Variants of a minibinder against a Streptomyces N-acetyltransferase

The target is an N-acetyltransferase from unclassified Streptomyces, and the sequence used may be one domain of it: MPELQRLRPDHAPALLAFERENRAYFAASVPDRGDDYFTHFDALHAERLAEQAEGVCHFHLLVDPEGEILGRFNLVDVEDGAADLGFRMAEKATKRGLATTAVRRLCTLAATEYGLTALHASAALDNTASRTVLTRTGFAPTGEEVWLSDRPGLRYVLDIARRS

The binder is a minibinder of 77 residues, and its starting sequence was: MLSDEELYRYARRMSRRLRRNGIEVELIAIVLEERPGGTKEYTVYFRASNGEIYDFEIIELPNGRLKYRFNFDIPFD

The two are predicted to dock like this:
């Protein structure tokens, strides 16, 4: 069973490989990261770990038993008890219900371990896979619109206030 | 109407997202433009390390609803 792991320093080689191997796949549905991301990867990885240690962000990887990264599941820009959810799956790991399961687990972590009360997300209208995951995990459209370059999208919100 | 504090908050969030993708930026201006009919358009300008000027817009409709528009690609963060 794949495991949701908090980001660590030793994830760097596998995470770089994940982003390189799936670069073309991701670029078909979201803007490409650009060469600067890959050129500065080690420094960016260290910055993410520092942001996580400060509680500004919480980064997670879905990792199979052989150590391969299947997806990324991030809570970014923690502010006023809320954060933005971002996630993406390796092409080979799509269409298996893994993203929905991982997001549900992350919502629980956000409420119980990170003390958050709400999560936000954005998804392009044509990103049916991401919108399906958001809907299945309880996110609802807020009515706010977002355009990333020429791609229209919607904002989503989930109330995750403590359950007990 | 968005306050200066809210606009700087959006600017800081966006600059962090660009930096997470390897693009260093410096905020250079925020410009308010009111359109006929009551729509307000706030444009935030950044100078990027690759030499480009990036901007994004927050569009406040007369009913108070917000729309966000970016003239650059902000991929996964």
């Amino acid at each position: 069973m794949p495991e949701l792991q908090r980001l660590r320093p030793d994830h760097a080689p596998a995470l770089l490989a994940f982003e390189r191997e799936n670069r073309a796949y991701f670029a078909a549905s979201v803007p490409d990261r650009g060469d600067d991301y890959f050129t500065h990867f080690d420094a960016l990885h260290a910055e993410r770990l520092a942001e996580q240690a400060e509680g500004v962000c919480h980064f997670h990887l879905l990792v199979d038993p052989e150590g391969e990264i299947l997806g990324r599941f991030n809570l970014v820009d923690v502010e006023d008890g809320a954060a933005d959810l971002g996630f993406r799956m390796a092409e080979k790991a799509t269409k298996r219900g893994l993203a929905t399961t991982a997001v549900r687990r992350l919502c629980t972590l956000a409420a119980t371990e990170y003390g958050l009360t709400a999560l936000h997300a954005s998804a392009a209208l044509d990103n049916t896979a991401s919108r399906t995951v958001l809907t299945r995990t309880g996110f609802a459209p807020t009515g706010e619109e977002v355009w990333l370059s020429d791609r229209p999208g919607l904002r989503y919100v989930l109330d995750i206030a403590r359950r007990s | 109407m968005l306050s200066d504090e809210e606009l700087y908050r959006y600017a800081r969030r966006m600059s962090r997202r660009l930096r997470r993708n390897g693009i260093e930026v410096e905020l250079i201006a925020i410009v308010l433009e009111e359109r006929p009919g009551g729509t307000k358009e706030y444009t935030v300008y950044f100078r990027a390390s690759n030499g480009e000027i990036y901007d994004f817009e927050i569009i406040e409709l007369p009913n108070g609803r917000l729309k966000y528009r970016f003239n650059f690609d902000i991929p996964f963060d």

Every structure and every change in binding described here was computed, not measured, so "affinity" below always means a prediction.

Introducing p.Asn21Ser/p.Arg69Glu into the binder left its predicted affinity for the target about the same. Asn21, on helix 1, had hydrogen-bonded to target Arg33, and Ser21 made no lasting contact. Arg69, on strand 4, had lain against target Trp147, which Glu69 only grazed. The modelled pose also shifted. Binder Arg9 and Arg13 lost their salt bridges with target Glu79, while binder Arg12 gained one with that same residue. This exchange of charged contacts may be why the losses did not show, though the shift makes it hard to judge either mutation by itself. The starting design remained the current lead.

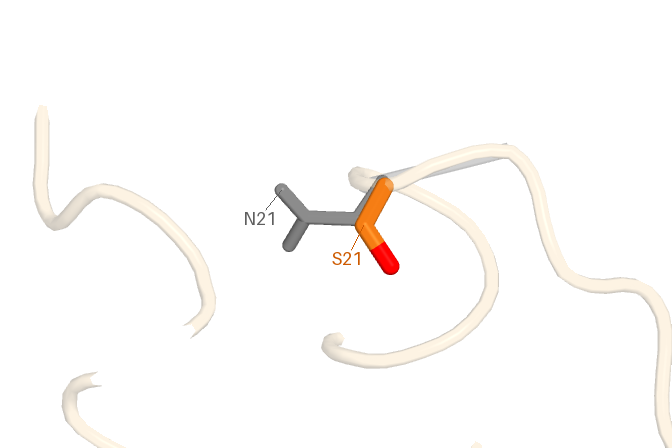
Close-up of p.Asn21Ser, with the old binder laid onto the new pose, the old side chain in gray and the new one in orange; no target residue is close enough to be drawn. In every panel, a dashed line is a polar contact in that particular model; the discussion ignores those that don't recur across predictions.

In silico, p.Leu66Lys should raise affinity for the target by a large margin. Residue 66 is on strand 4, at the edge of the interface, and both the old leucine and the new lysine made only slight contact with target Glu144 and Glu145. The direct contacts therefore explain little. The likeliest reason is charge: a lysine suits a neighborhood with two glutamates better than a greasy leucine does, even without a defined salt bridge. Elsewhere, binder Arg17 now packed against target Asp84, and the backbone of binder Phe76 hydrogen-bonded to target Asn74. This was a single mutation, so the predicted gain belongs to it. The variant became the current lead, and Lys66 was carried forward.

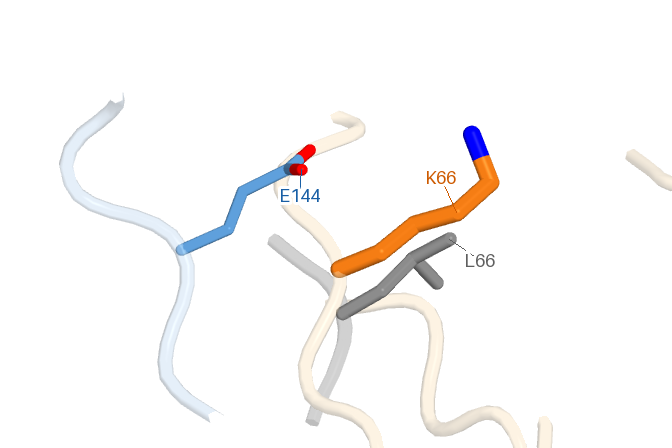
Close-up of p.Leu66Lys, with target Glu144 drawn.

Bearing the p.Arg20Glu/p.Lys66Met/p.Phe70Val substitutions, the binder is predicted to bind the target far less strongly. In the current lead, Arg20 on helix 1 formed salt bridges with target Glu51 and Asp77 and packed on target Arg48, despite the like charge there. Glu20 still packed on Arg48 but now sat close to Glu51, acid against acid. On strand 4, Met66 kept the same slight contact with Glu144 and Glu145 but had no charge to offer them. Val70 kept the backbone hydrogen bonds to target Trp147 and Ser149 but lost the packing of Phe70 on target Val146 and Leu148. The charge reversal at position 20 probably hurt, but the mutations came together and the pose moved, so the blame cannot be divided. The lead stood.

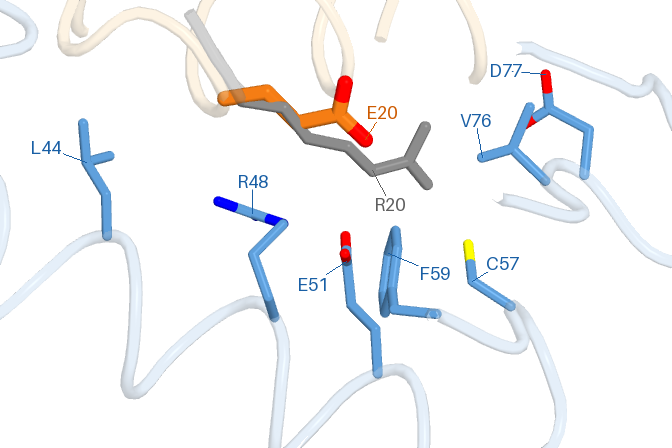
Close-up of p.Arg20Glu, with target Leu44, Arg48, Glu51, Cys57, Phe59, Val76 and Asp77 drawn.

Introducing p.Glu24Thr/p.Asn50Asp/p.Lys67His into the binder increased its predicted affinity for the target. Residues 24 and 50 are both in loops, and neither made a steady contact with the target before or after. The visible change was on strand 4. Lys67 had packed on target Glu145, whereas His67 packed on both Glu144 and Glu145, and its side chain hydrogen-bonded to the backbone of Glu145. Histidine is polar and can hydrogen-bond, which plausibly suits this stretch, although the other two mutations may have contributed. All three were carried forward in the new current lead.

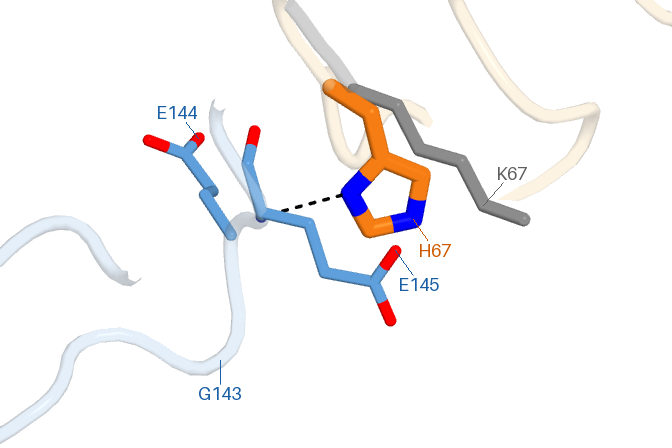
Close-up of p.Lys67His, with target Gly143, Glu144 and Glu145 drawn.

In silico, p.Asn21Glu/p.Phe72Gln should lower affinity for the target. On helix 1, Glu21 replaced the hydrogen bond between Asn21 and target Arg33 with a salt bridge, which on its own looks like a fair trade. In the loop after strand 4, Phe72 had lightly touched target Leu148 and Ser149, and Gln72 touched only Ser149. Several contacts also disappeared elsewhere, including the packing of binder Tyr68 on target Arg155 and of binder Arg17 on target Asp84. Giving up an aromatic side chain at position 72 may have cost something, but the contacts do not settle the matter. The current lead was kept.

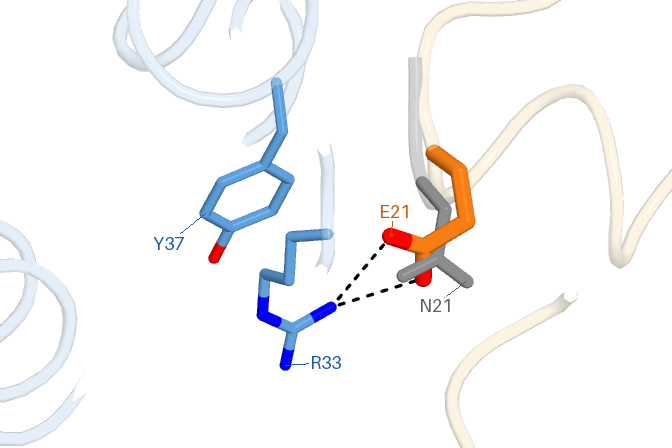
Close-up of p.Asn21Glu, with target Arg33 and Tyr37 drawn.

Bearing the p.Asn63Asp/p.His67Lys/p.Asp73Asn substitutions, the binder is predicted to bind the target less strongly. Residue 63, in a loop, made no steady contact in either form. Lys67 regained a salt bridge with target Glu145 but lost the hydrogen bond to that residue's backbone and the packing on Glu144. In the loop after strand 4, Asp73 had formed a salt bridge with target Arg151 and packed on target Val30, Pro31 and Leu148. Asn73 kept the packing on Pro31 and Leu148, and its backbone hydrogen-bonded to Ser149. Asparagine has no charge with which to hold Arg151, a plausible cost, but one that cannot be separated from the change at 67. The lead did not change.

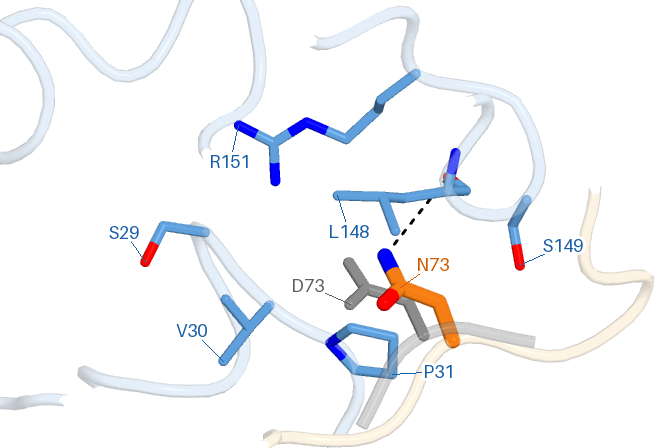
Close-up of p.Asp73Asn, with target Ser29, Val30, Pro31, Leu148, Ser149 and Arg151 drawn.

Introducing p.Arg16Glu into the binder decreased its predicted affinity for the target. Arg16, on helix 1, had formed a salt bridge with target Asp77. Glu16 left two acids near each other at the same spot, and this repulsion is the simplest explanation. Binder Phe76 gained packing on target Arg72 and Phe87, but binder Arg17 lost its packing on target Asp84. As the only mutation in the variant, it points to a need for positive charge here. The current lead kept Arg16.

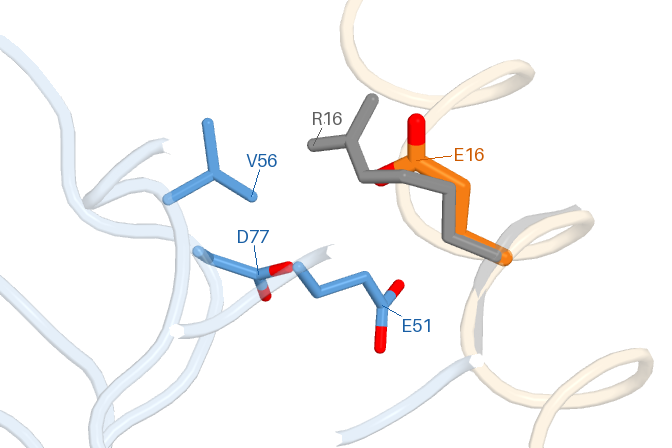
Close-up of p.Arg16Glu, with target Glu51, Val56 and Asp77 drawn.

In silico, p.Arg16His/p.Arg20Glu/p.Phe76Asn should lower affinity for the target drastically. The model did not settle on a trustworthy placement of this binder, so there are no new contacts to interpret. In the current lead, Arg16 paired with target Asp77, Arg20 with target Glu51 and Asp77, and Phe76, in the C-terminal loop, packed on target Val76, Asp84, Leu85 and Gly86. The variant weakened positive charge on the helix and removed a large hydrophobic side chain from the loop, which may together explain the collapse. Which mutation mattered most is unknown. None was carried forward.

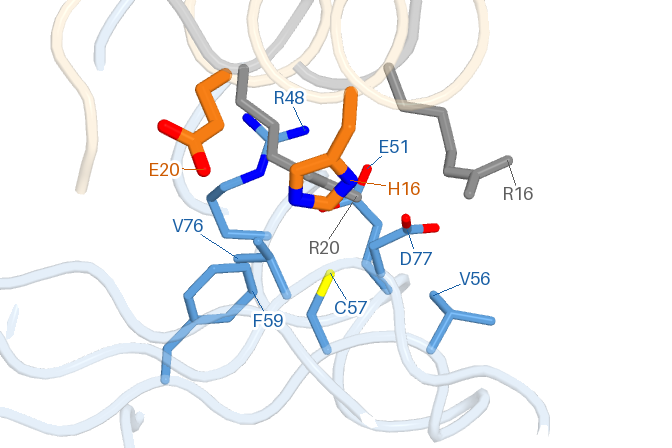
Close-up of p.Arg20Glu and p.Arg16His, with target Arg48, Glu51, Val56, Cys57, Phe59, Val76 and Asp77 drawn.

Bearing the p.Arg65Leu substitution, the binder is predicted to bind the target with about the same strength. Arg65, on strand 4, had packed on target Gly143, while Leu65 packed on Glu144 instead. The backbone of neighboring Lys66 gained a hydrogen bond to Glu144, but binder Phe76 lost its packing on target Val76 and Asp84. Arg65 had no salt bridge to lose, which may be why its charge was not missed. The current lead retained the arginine.

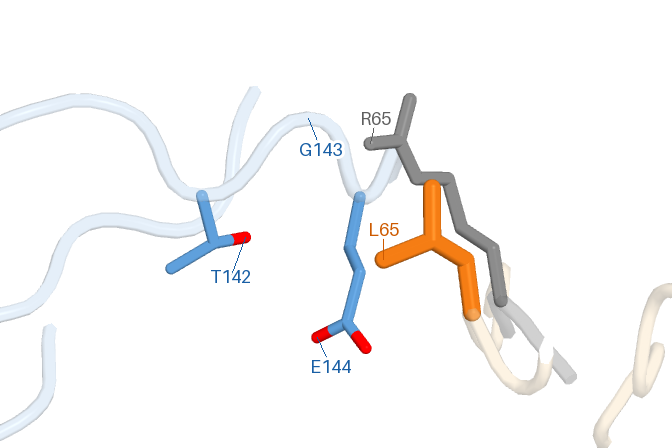
Close-up of p.Arg65Leu, with target Thr142, Gly143 and Glu144 drawn.

Introducing p.Arg13Lys/p.Arg20Ile/p.Asp77Glu into the binder decreased its predicted affinity for the target. On helix 1, Lys13 kept the salt bridge with target Glu79, as one basic residue standing in for another. Ile20 still packed on target Arg48 but could not pair with target Glu51 or Asp77. At the C-terminus, binder Asp77 had been held by salt bridges with target Arg33 and Arg72, a hydrogen bond to Tyr37, and backbone hydrogen bonds to Arg72 and Asn74. Glu77 kept none of these and packed on Arg88 instead. The lost ionic contacts at 20 and 77 probably account for the drop, in unknown proportion. The lead stayed in place.

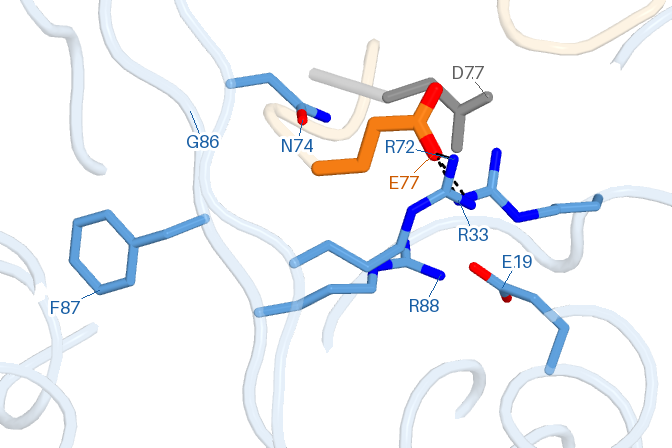
Close-up of p.Asp77Glu, with the old binder laid onto the new pose and target Glu19, Arg33, Arg72, Asn74, Gly86, Phe87 and Arg88 drawn.

In silico, p.Arg20Val should lower affinity for the target. Val20 kept some packing on target Arg48 but lost the salt bridges with target Glu51 and Asp77. A few contacts appeared elsewhere, among them binder Ile74 packing on target Leu148, and they evidently did not compensate. With no other mutation present, the predicted loss can be assigned to position 20, most likely because valine carries no charge to answer the acids. Arg20 remained in the current lead.

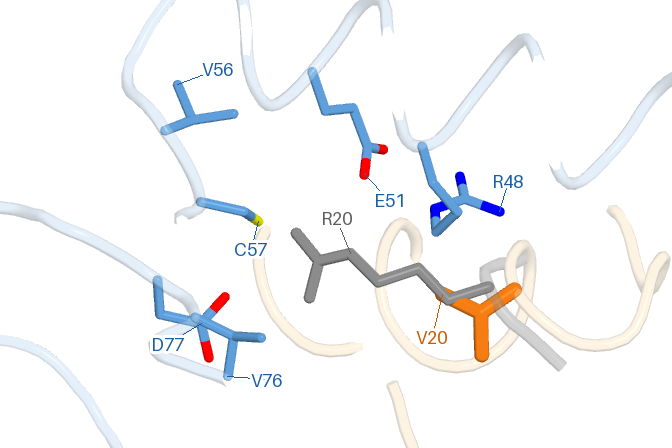
Close-up of p.Arg20Val, with target Arg48, Glu51, Val56, Cys57, Val76 and Asp77 drawn.

Bearing the p.His67Asn substitution, the binder is predicted to bind the target with about the same strength. On strand 4, Asn67 preserved the side-chain hydrogen bond to the backbone of target Glu145 and the packing on that residue, losing only the packing on Glu144. Both side chains are polar and able to hydrogen-bond, which probably explains why the swap made so little difference. The current lead kept His67.

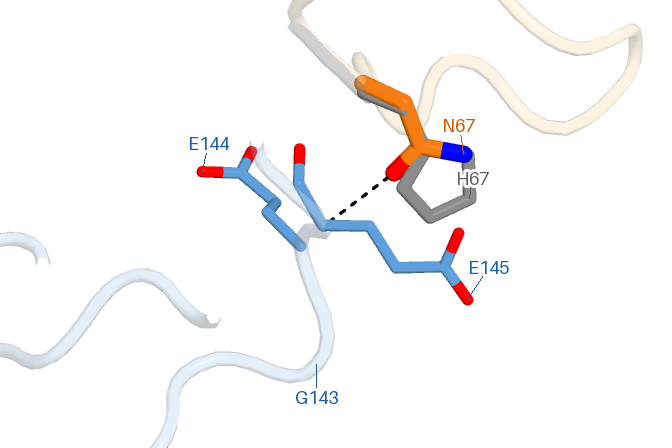
Close-up of p.His67Asn, with target Gly143, Glu144 and Glu145 drawn.

Introducing p.Arg19Asn/p.Phe70Gln into the binder left its predicted affinity for the target about the same. On helix 1, Arg19 had formed a salt bridge with target Glu47, and Asn19 merely brushed Leu44, Glu47 and Arg48. On strand 4, Gln70 lost the packing on target Val146 but kept contact with Leu148 and the backbone hydrogen bonds to Trp147 and Ser149. Those preserved backbone bonds may have cushioned the change. Neither mutation entered the current lead.

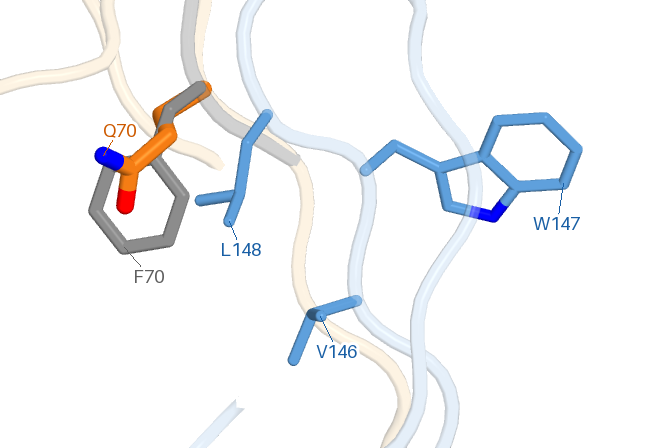
Close-up of p.Phe70Gln, with target Val146, Trp147 and Leu148 drawn.

In silico, p.Arg13Gln/p.Arg20Gln/p.Arg65Ala should lower affinity for the target. Gln13 still packed on target Asp77 but lost the salt bridge with Glu79. Gln20 packed on target Arg48 and hydrogen-bonded to Glu51, a neutral substitute for the former salt bridges. Ala65, on strand 4, barely reached Glu144. Removing positive charge from a helix that faces acidic residues is the probable cause, though the mutations were not tested separately. The current lead was unchanged.

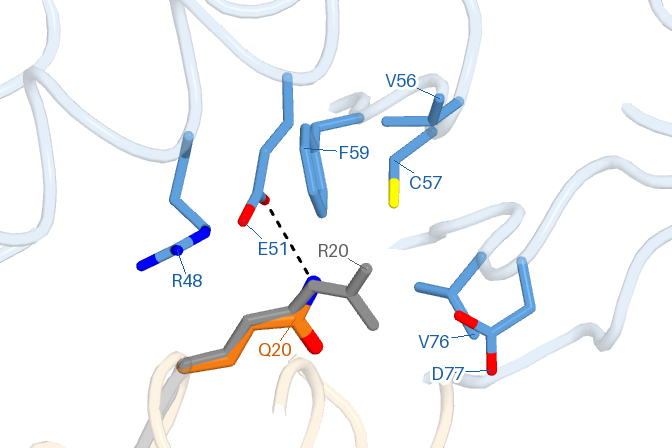
Close-up of p.Arg20Gln, with target Arg48, Glu51, Val56, Cys57, Phe59, Val76 and Asp77 drawn.

Bearing the p.Ile74Val/p.Phe76Leu substitutions, the binder is predicted to bind the target more strongly. Both residues are in the C-terminal loop. Ile74 had made no steady contact, and Val74 only skimmed target Val30. Leu76 kept the packing on target Val76, Asp84 and Gly86, gave up that on Leu85, and its backbone hydrogen-bonded to Asn74. Leucine is smaller than phenylalanine but still hydrophobic, so it may fit this site more easily. The two mutations were not separated. Both were carried forward.

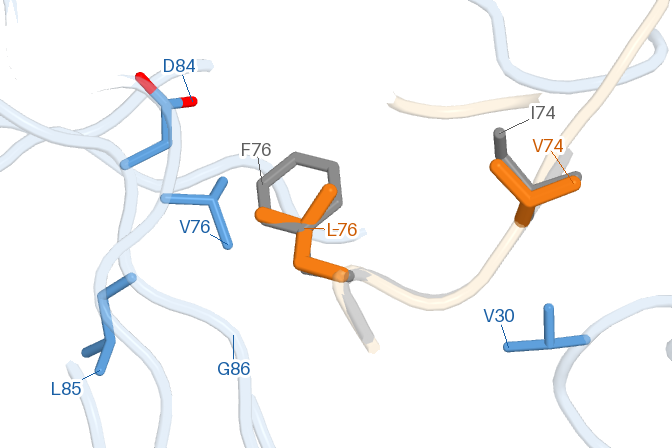
Close-up of p.Phe76Leu and p.Ile74Val, with target Val30, Val76, Asp84, Leu85 and Gly86 drawn.

That last variant was the best overall, and it is predicted to bind far more strongly than the starting design. It carries p.Glu24Thr/p.Asn50Asp/p.Leu66Lys/p.Lys67His/p.Ile74Val/p.Phe76Leu, and its full sequence is: MLSDEELYRYARRMSRRLRRNGITVELIAIVLEERPGGTKEYTVYFRASDGEIYDFEIIELPNGRKHYRFNFDVPLD

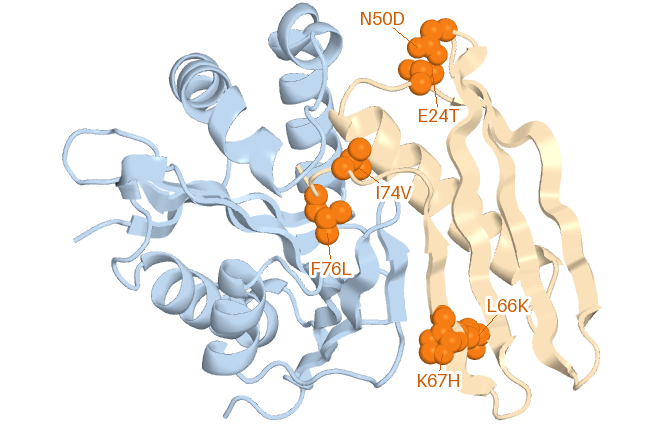
The whole final complex, with the target in pale blue, the binder in pale orange, and the side chains that differ from the start shown as orange spheres.

What this target seems to want, first of all, is a basic helix 1. Binder Arg9, Arg13, Arg16, Arg17 and Arg20 face target Glu51, Asp77, Glu79 and Asp84. The predictions favor keeping arginine at 20, where valine alone was worse and every variant with glutamate, isoleucine or glutamine also lost ground, and at 16, where glutamate alone was worse. Acidic side chains are best avoided at both. Lysine kept the salt bridge at 13, but it was tried only in a losing combination.

On strand 4, the predictions favor lysine over leucine at 66, close to target Glu144 and Glu145, and a polar side chain that hydrogen-bonds to the Glu145 backbone at 67, where histidine and asparagine were about equal. Position 65 tolerated leucine. At 70, glutamine was tolerated alongside another mutation, so the strand's backbone hydrogen bonds may matter more there than the aromatic ring.

In the C-terminal loop, the predictions favor a hydrophobic side chain at 76, with leucine appearing in a better variant and asparagine in a failed one. They also favor aspartate at 73 and 77, near target Arg151, Arg33 and Arg72. The evidence at all three positions comes from combined mutations, so it is suggestive only.